Engineer: The target, a homoserine O-acetyltransferase from Bacteroidota, presents a strand edge beside a greasy helix, with charged residues nearby. How can one small protein satisfy backbone hydrogen bonds, nonpolar surface and charge together?

The target sequence is: MYHFYGIRKYPLDKKIFGVFPHTVNDKAFPLFRGFDDELFAPHSRHTTVSAEEISQHPELTILSQSEEAGVYIVASRGGREFYVTGHSEYSPLTLHNEYTRDMQKGLDSVELPKNYYKANDPQKQPVVLWRSHANLLFINWLNYFVYQATPFDLKKIKELGDLT

The starting 77-residue minibinder is: QKFYIYIEPDDDDDDDEERVEEAVRFFVSMFRPLRRLRPSRGLNPEAQLAIYASSFRVLFGDDYYFDLFEEAFAKAL

Predicted starting complex, target first:
Amino acid sequence: MYHFYGIRKYPLDKKIFGVFPHTVNDKAFPLFRGFDDELFAPHSRHTTVSAEEISQHPELTILSQSEEAGVYIVASRGGREFYVTGHSEYSPLTLHNEYTRDMQKGLDSVELPKNYYKANDPQKQPVVLWRSHANLLFINWLNYFVYQATPFDLKKIKELGDLT
Amino acid sequence: QKFYIYIEPDDDDDDDEERVEEAVRFFVSMFRPLRRLRPSRGLNPEAQLAIYASSFRVLFGDDYYFDLFEEAFAKAL
């Protein structure tokens, strides 16, 4: 976001680490077709972006955000660019591997990833809350944005006819 | 006519290349079923998928990680 729109990253005092609920700001937006009111996504970051700065930018719209994890999905005008601060592409064990690695390094004040381990117990299985949301989100992006931009209009016309 | 998704890199991650590989696996897994579910009439499915894949980019912050993703994705696709 900085290189194209001048949106700065700011350091956090405390790592955002875990799986968080985010708002679906506009359920009519094609990216969110089939979503309920919220979606889960993992975060693992020491920086954030300002929702206020983004909201004031004429070319940017916040599509999804979390009270706890901050801004998640930002779109440019026309839906040509999407910026994601969360890692919906993570595997079921990515946060576990990060946690155990940091614990083995003896890092100071390593916290459990939020909303990840059953009963917040690292000896138990992770509860994977986000991967169905990630699949739906990126399928919607491919179908409604990328696929509609394919150079073969006959295929595009057929797909649009099925969606209307 | 190109569509972009930018994944902001974790700035404290000690292996950004591992994160690129993870993202490649995820997006390849999303693409391969599309070959079976949405074939284009009049085109070879592999050619259709290659044209479709060239219509978007998945980016990680800096130009170095962008090139790394693009190379790995093209090889895996």

Analyst: Every effect described here, like every structure, rests on computational prediction rather than measurement. The binder's first strand pairs with the target's Arg80, Phe82 and Val84, while its first helix covers the target's Phe138. Each round is compared with the incumbent, the best design so far.

Engineer: Could changing the binder's arginine 38 to phenylalanine, arginine 41 to phenylalanine and tyrosine 52 to methionine boost binding?

Analyst: No, predicted binding stays about level. Position 38 loses its hydrogen bond to target Asn143, and Phe41 only grazes target Phe152. Tyr52 lay against the target's Leu142, Val146 and Tyr147, whereas methionine just brushes the last. Those contacts seem dispensable here.

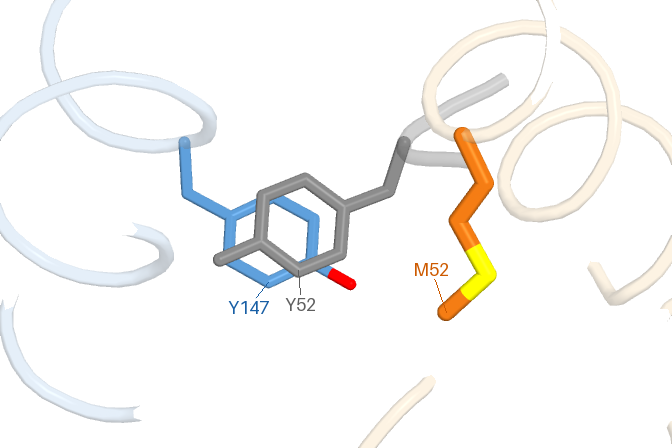
Tyrosine 52 to methionine near target Tyr147, with the old binder laid onto the new pose, the old side chain gray, the new orange and target residues blue. Here and below, any dashes link polar atoms that lie close in one sampled model; the text counts only contacts that most of the models share.

Engineer: Consider phenylalanine 3 to valine, aspartate 14 to glutamate and glutamate 22 to aspartate. Do they raise, lower or preserve binding?

Analyst: They are predicted to preserve it. Val3 covers less surface but still meets target Phe145. Glu14 keeps the salt bridge to target Lys105, and the shorter Asp22 retains only a hydrogen bond to target Thr94.

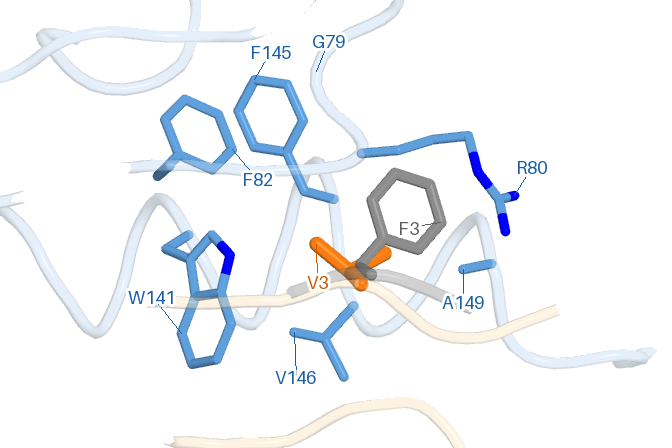
Phenylalanine 3 to valine, with target Arg80, Trp141 and Phe145.

Engineer: With aspartate 12 to glutamate, phenylalanine 31 to tyrosine and leucine 43 to asparagine, is binding tightened or loosened?

Analyst: Seemingly neither, as modelled. Position 12 gives up its bonds to target Lys15 and His46, while positions 31 and 43 leave target Leu142 and Phe152, suggesting these contacts contribute little.

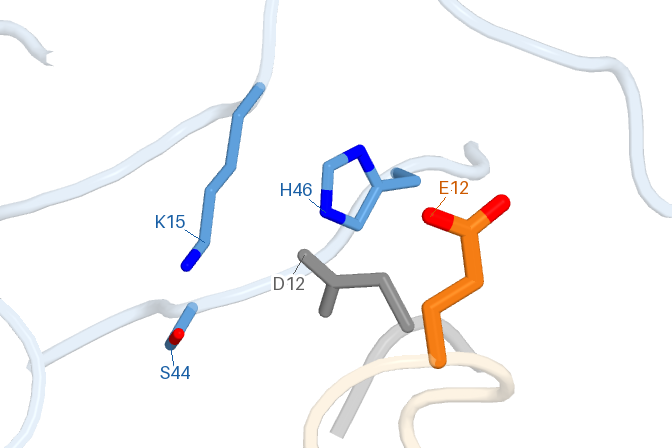
Aspartate 12 to glutamate, with target Lys15, Ser44 and His46.

Engineer: Would you keep or drop phenylalanine 3 to tyrosine with glutamate 22 to asparagine?

Analyst: Either way; expected binding hardly shifts, so the starting design stays. Tyrosine's ring fits where phenylalanine's did. Asn22 loses the hydrogen bonds to target Ser91 and Thr94 at no evident cost.

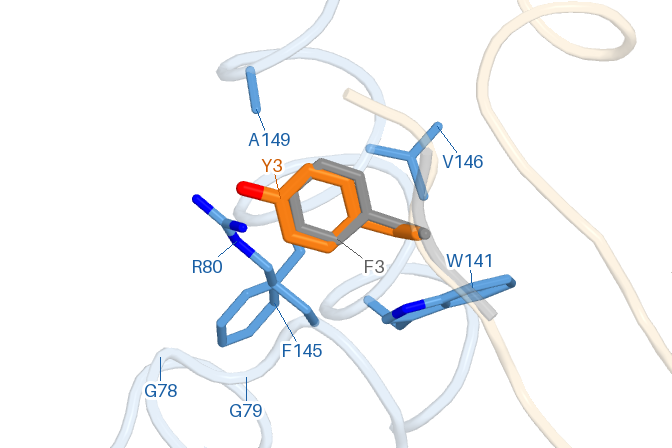
Phenylalanine 3 to tyrosine, with target Gly79, Arg80 and Phe145.

Engineer: Could glutamate 22 to aspartate with methionine 30 to glycine strengthen binding?

Analyst: No, predicted binding falls, and the binder cannot be placed reliably. Asp22 was tolerated earlier, so suspicion falls on glycine, which removes the side chain covering target Phe138 and Ile139 and tends to destabilize helices.

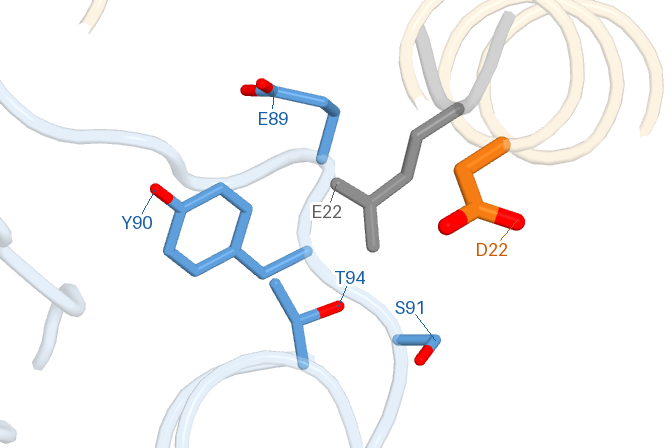
Glutamate 22 to aspartate, with target Tyr90, Ser91 and Thr94.

Engineer: Take proline 9 to tyrosine and leucine 34 to valine. Does binding rise, fall or hold?

Analyst: It rises in the prediction, making this the incumbent. Proline only skimmed target Lys9; tyrosine rests on target His87 and hydrogen-bonds to target Glu89. Val34 settles against target Ile139, and binder Asp10 gains a hydrogen bond to target Thr47. Tyrosine's ring and hydroxyl plausibly suit that polar loop, though either swap could be responsible.

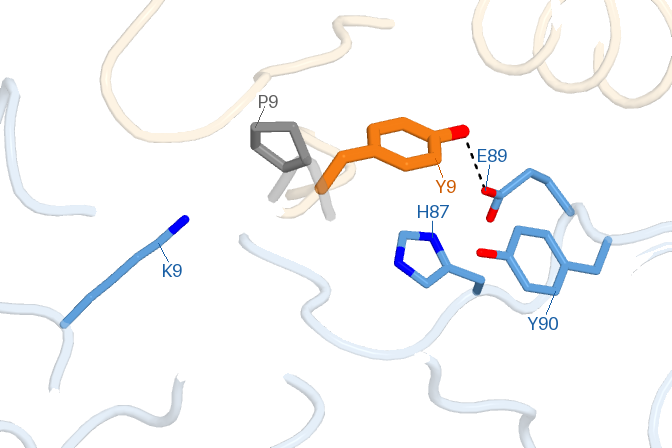
Proline 9 to tyrosine, with target Lys9, His87 and Glu89.

Engineer: Do tyrosine 9 to glutamine and phenylalanine 26 to glutamine tighten or loosen binding?

Analyst: They loosen it greatly, as modelled, and the binder shifts. Gln9 hydrogen-bonds to target His87 but lacks the ring packing, while Gln26 loses the target's Ala134 and Phe138. An amide is probably poor cover for that nonpolar patch, but both rings go at once.

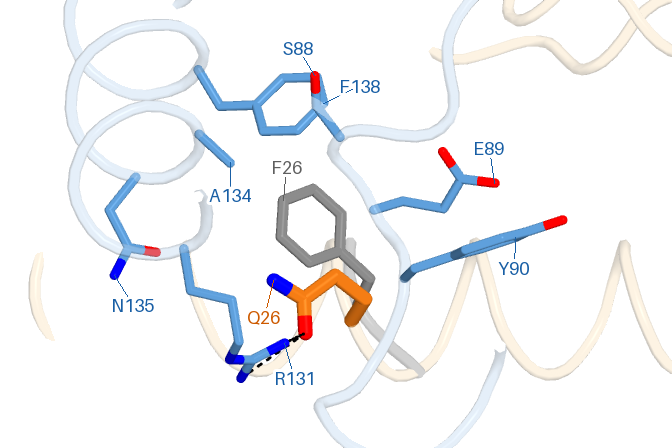
Phenylalanine 26 to glutamine, with target Glu89, Ala134 and Phe138.

Engineer: Would you keep isoleucine 5 to leucine, aspartate 14 to proline and serine 55 to glutamine?

Analyst: Keep them; predicted binding improves, and they join the incumbent. Leu5 occupies the same pocket of target Phe82, Val84, Phe138 and Trp141, and Gln55 still meets that tryptophan. Position 14 has no stable contact in either design. The gain may be indirect, since new salt bridges link binder Asp11 and Glu18 to target Lys9 and Arg101, respectively.

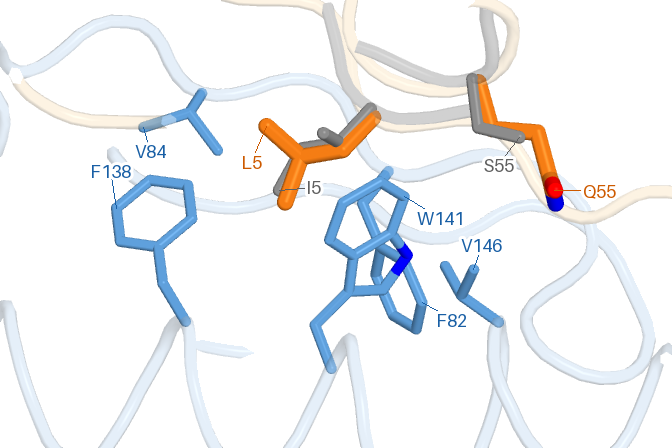
Isoleucine 5 to leucine and serine 55 to glutamine, with target Phe82, Val84, Phe138 and Trp141.

Engineer: Could glutamate 8 to arginine, glutamate 18 to aspartate and tyrosine 52 to phenylalanine boost affinity?

Analyst: No, computed binding drops sharply. Arg8 keeps its backbone pairing but puts positive charge beside target Lys9, where glutamate made a salt bridge. Asp18 no longer reaches target Arg101, and Phe52 moves onto the target's Trp141 and Leu142. The broken charge pairs are a plausible cause.

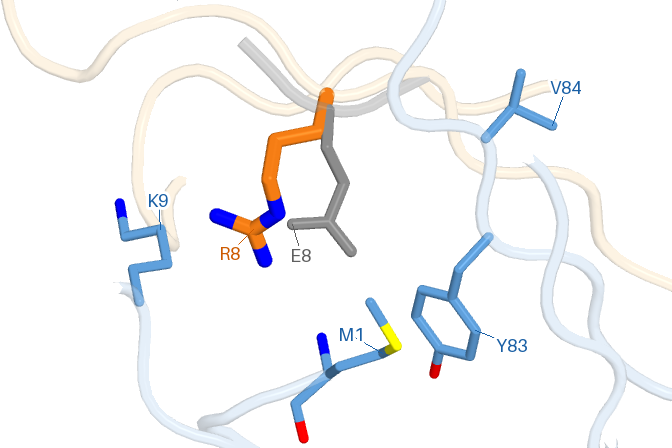
Glutamate 8 to arginine, with target Met1, Lys9 and Val84.

Engineer: Consider leucine 5 to arginine, aspartate 10 to isoleucine and glutamate 18 to methionine. What happens to binding?

Analyst: It is predicted to fall steeply, with no trustworthy arrangement of the complex. Judging from the old contacts, arginine would bring charge into a nonpolar pocket. Isoleucine cannot replace Asp10's side-chain hydrogen bonds to target His46 and Thr47, nor methionine the salt bridge to target Arg101.

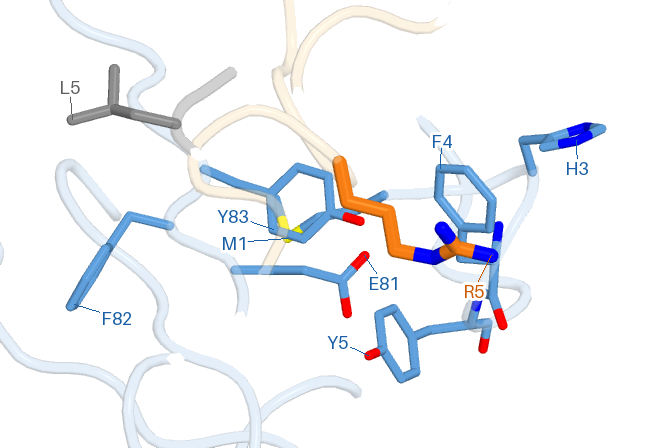
Leucine 5 to arginine, laid onto the earlier design's pose, with target Phe4, Glu81, Phe82 and Tyr83.

Engineer: With phenylalanine 3 to serine, glutamine 48 to glutamate and isoleucine 51 to histidine, is binding tighter or looser?

Analyst: Tighter, by the look of the prediction, so all three carry forward. Ser3 trades broad packing for hydrogen bonds to the target's Trp141 and Gly79 backbone. Glu48 hydrogen-bonds to target Tyr147, which glutamine merely brushed, and position 51 stays out of contact. Polar partners may suit the rim of this greasy patch.

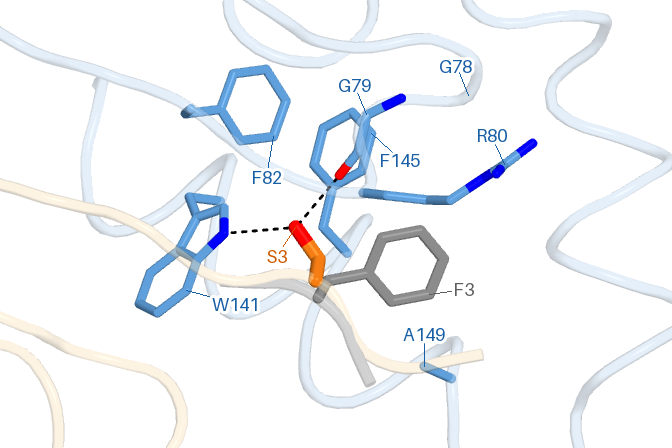
Phenylalanine 3 to serine, with target Gly79, Trp141 and Phe145.

Engineer: Keep or drop aspartate 12 to serine, aspartate 16 to isoleucine and proline 33 to isoleucine?

Analyst: Keep them; modelled binding improves, giving a new incumbent. Contacts explain little: none of the old residues held the target steadily, and among the new only Ile33 grazes it, at Ile139. Removing a proline may steady the binder's helix.

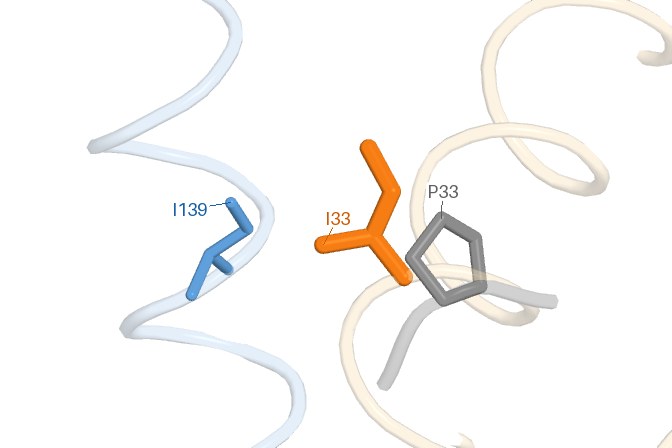
Proline 33 to isoleucine, with target Ile139.

Engineer: Could glutamate 8 to aspartate, aspartate 11 to proline and aspartate 62 to glycine improve binding?

Analyst: No, it is expected to weaken greatly. Asp8 keeps the salt bridge to target Lys9 but misses the backbone of target Met1, and positions 11 and 62 lose faint contacts. Hydrogen bonds from binder Tyr9 to target Lys9 and binder Asp10 to target Thr47 also vanish. Shorter reach or an altered loop could be responsible.

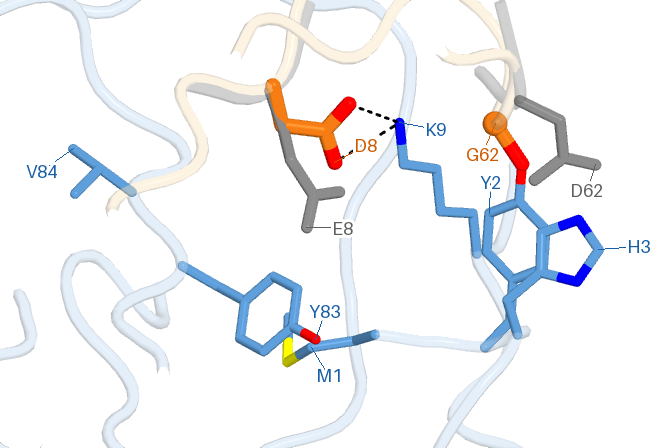
Glutamate 8 to aspartate and aspartate 62 to glycine, with target Met1, Tyr2, His3 and Lys9.

Engineer: Take tyrosine 4 to histidine, valine 34 to tyrosine and glutamine 55 to isoleucine. Is binding raised, lowered or preserved?

Analyst: Lowered a great deal, in the prediction. His4 keeps the strand pairing, Tyr34 adds the target's Asn143 and Phe152 to valine's contacts, and Ile55 adds target Val146. Yet the same hydrogen bonds from binder Tyr9 and Asp10 disappear, so perhaps the added bulk disturbs the fit elsewhere.

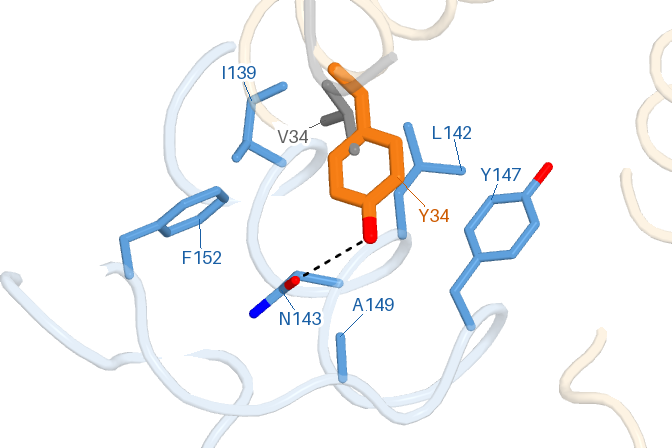
Valine 34 to tyrosine, with target Ile139, Asn143, Tyr147 and Phe152.

Engineer: With serine 40 to proline and phenylalanine 60 to glutamine, does binding tighten or loosen?

Analyst: It loosens markedly, as computed. Neither position has a lasting target contact before or after, yet those two hydrogen bonds go again, and binder Phe31 leaves target Tyr147. The swaps may upset the binder's own fold.

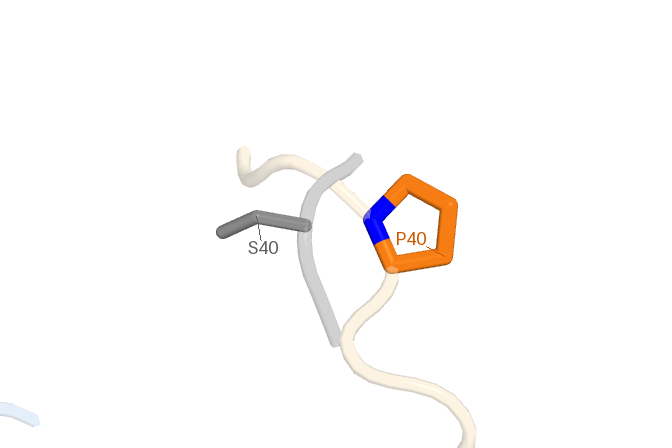
Serine 40 to proline, with no target residue near enough to draw.

Engineer: Would you keep lysine 2 to arginine, leucine 5 to threonine and glutamate 8 to lysine?

Analyst: Drop them; predicted binding suffers badly. Position 2 still just skims target Arg80. The smaller, polar Thr5 retains only Trp141 of the target's pocket, while Lys8 faces the like charge of target Lys9 and loses its pairing with target Val84. Either of those two swaps could account for it.

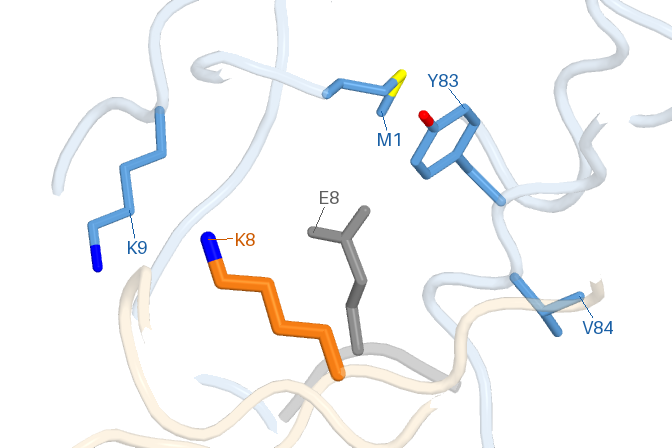
Glutamate 8 to lysine, with target Met1, Lys9 and Val84.

Engineer: Which design comes out best overall?

Analyst: The one from round twelve, which also carries the swaps of rounds six, eight and eleven, and is predicted to bind far better than the start.

Its sequence is: QKSYLYIEYDDSDPDIEERVEEAVRFFVSMFRIVRRLRPSRGLNPEAELAHYASQFRVLFGDDYYFDLFEEAFAKAL

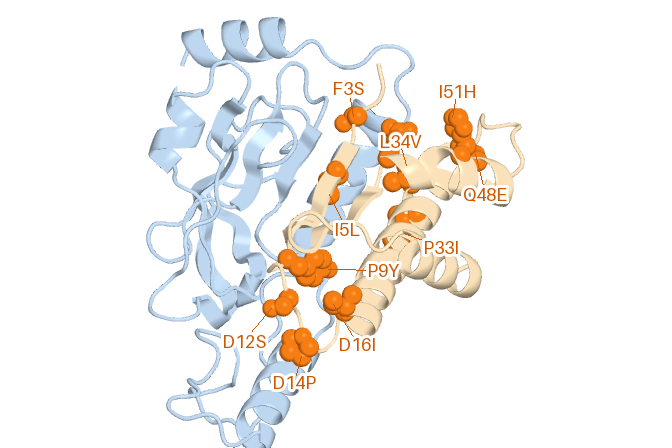
The final complex, with the target pale blue, the binder pale orange and side chains that differ from the start as orange spheres.

Engineer: What does this target want from a binder?

Analyst: The predictions favor a binder strand paired with the target through positions 4, 6 and 8. Along it they favor an aliphatic residue such as leucine at 5 for the aromatic pocket, glutamate at 8 for target Lys9 and Met1, and tyrosine at 9 for target His87 and Glu89, followed by aspartate at 10 for target Thr47. On the binder's helix, nonpolar Phe26 and Met30 cover target Phe138, with compact Val34 nearby, while Ser3 and Glu48 supply hydrogen bonds at the rim.

Because the swaps come in groups, these individual preferences are inferences. The predictions argue against positive charge at 8, polar side chains at 5 or 26, glycine at 30, and assuming that a residue away from the interface is free to change.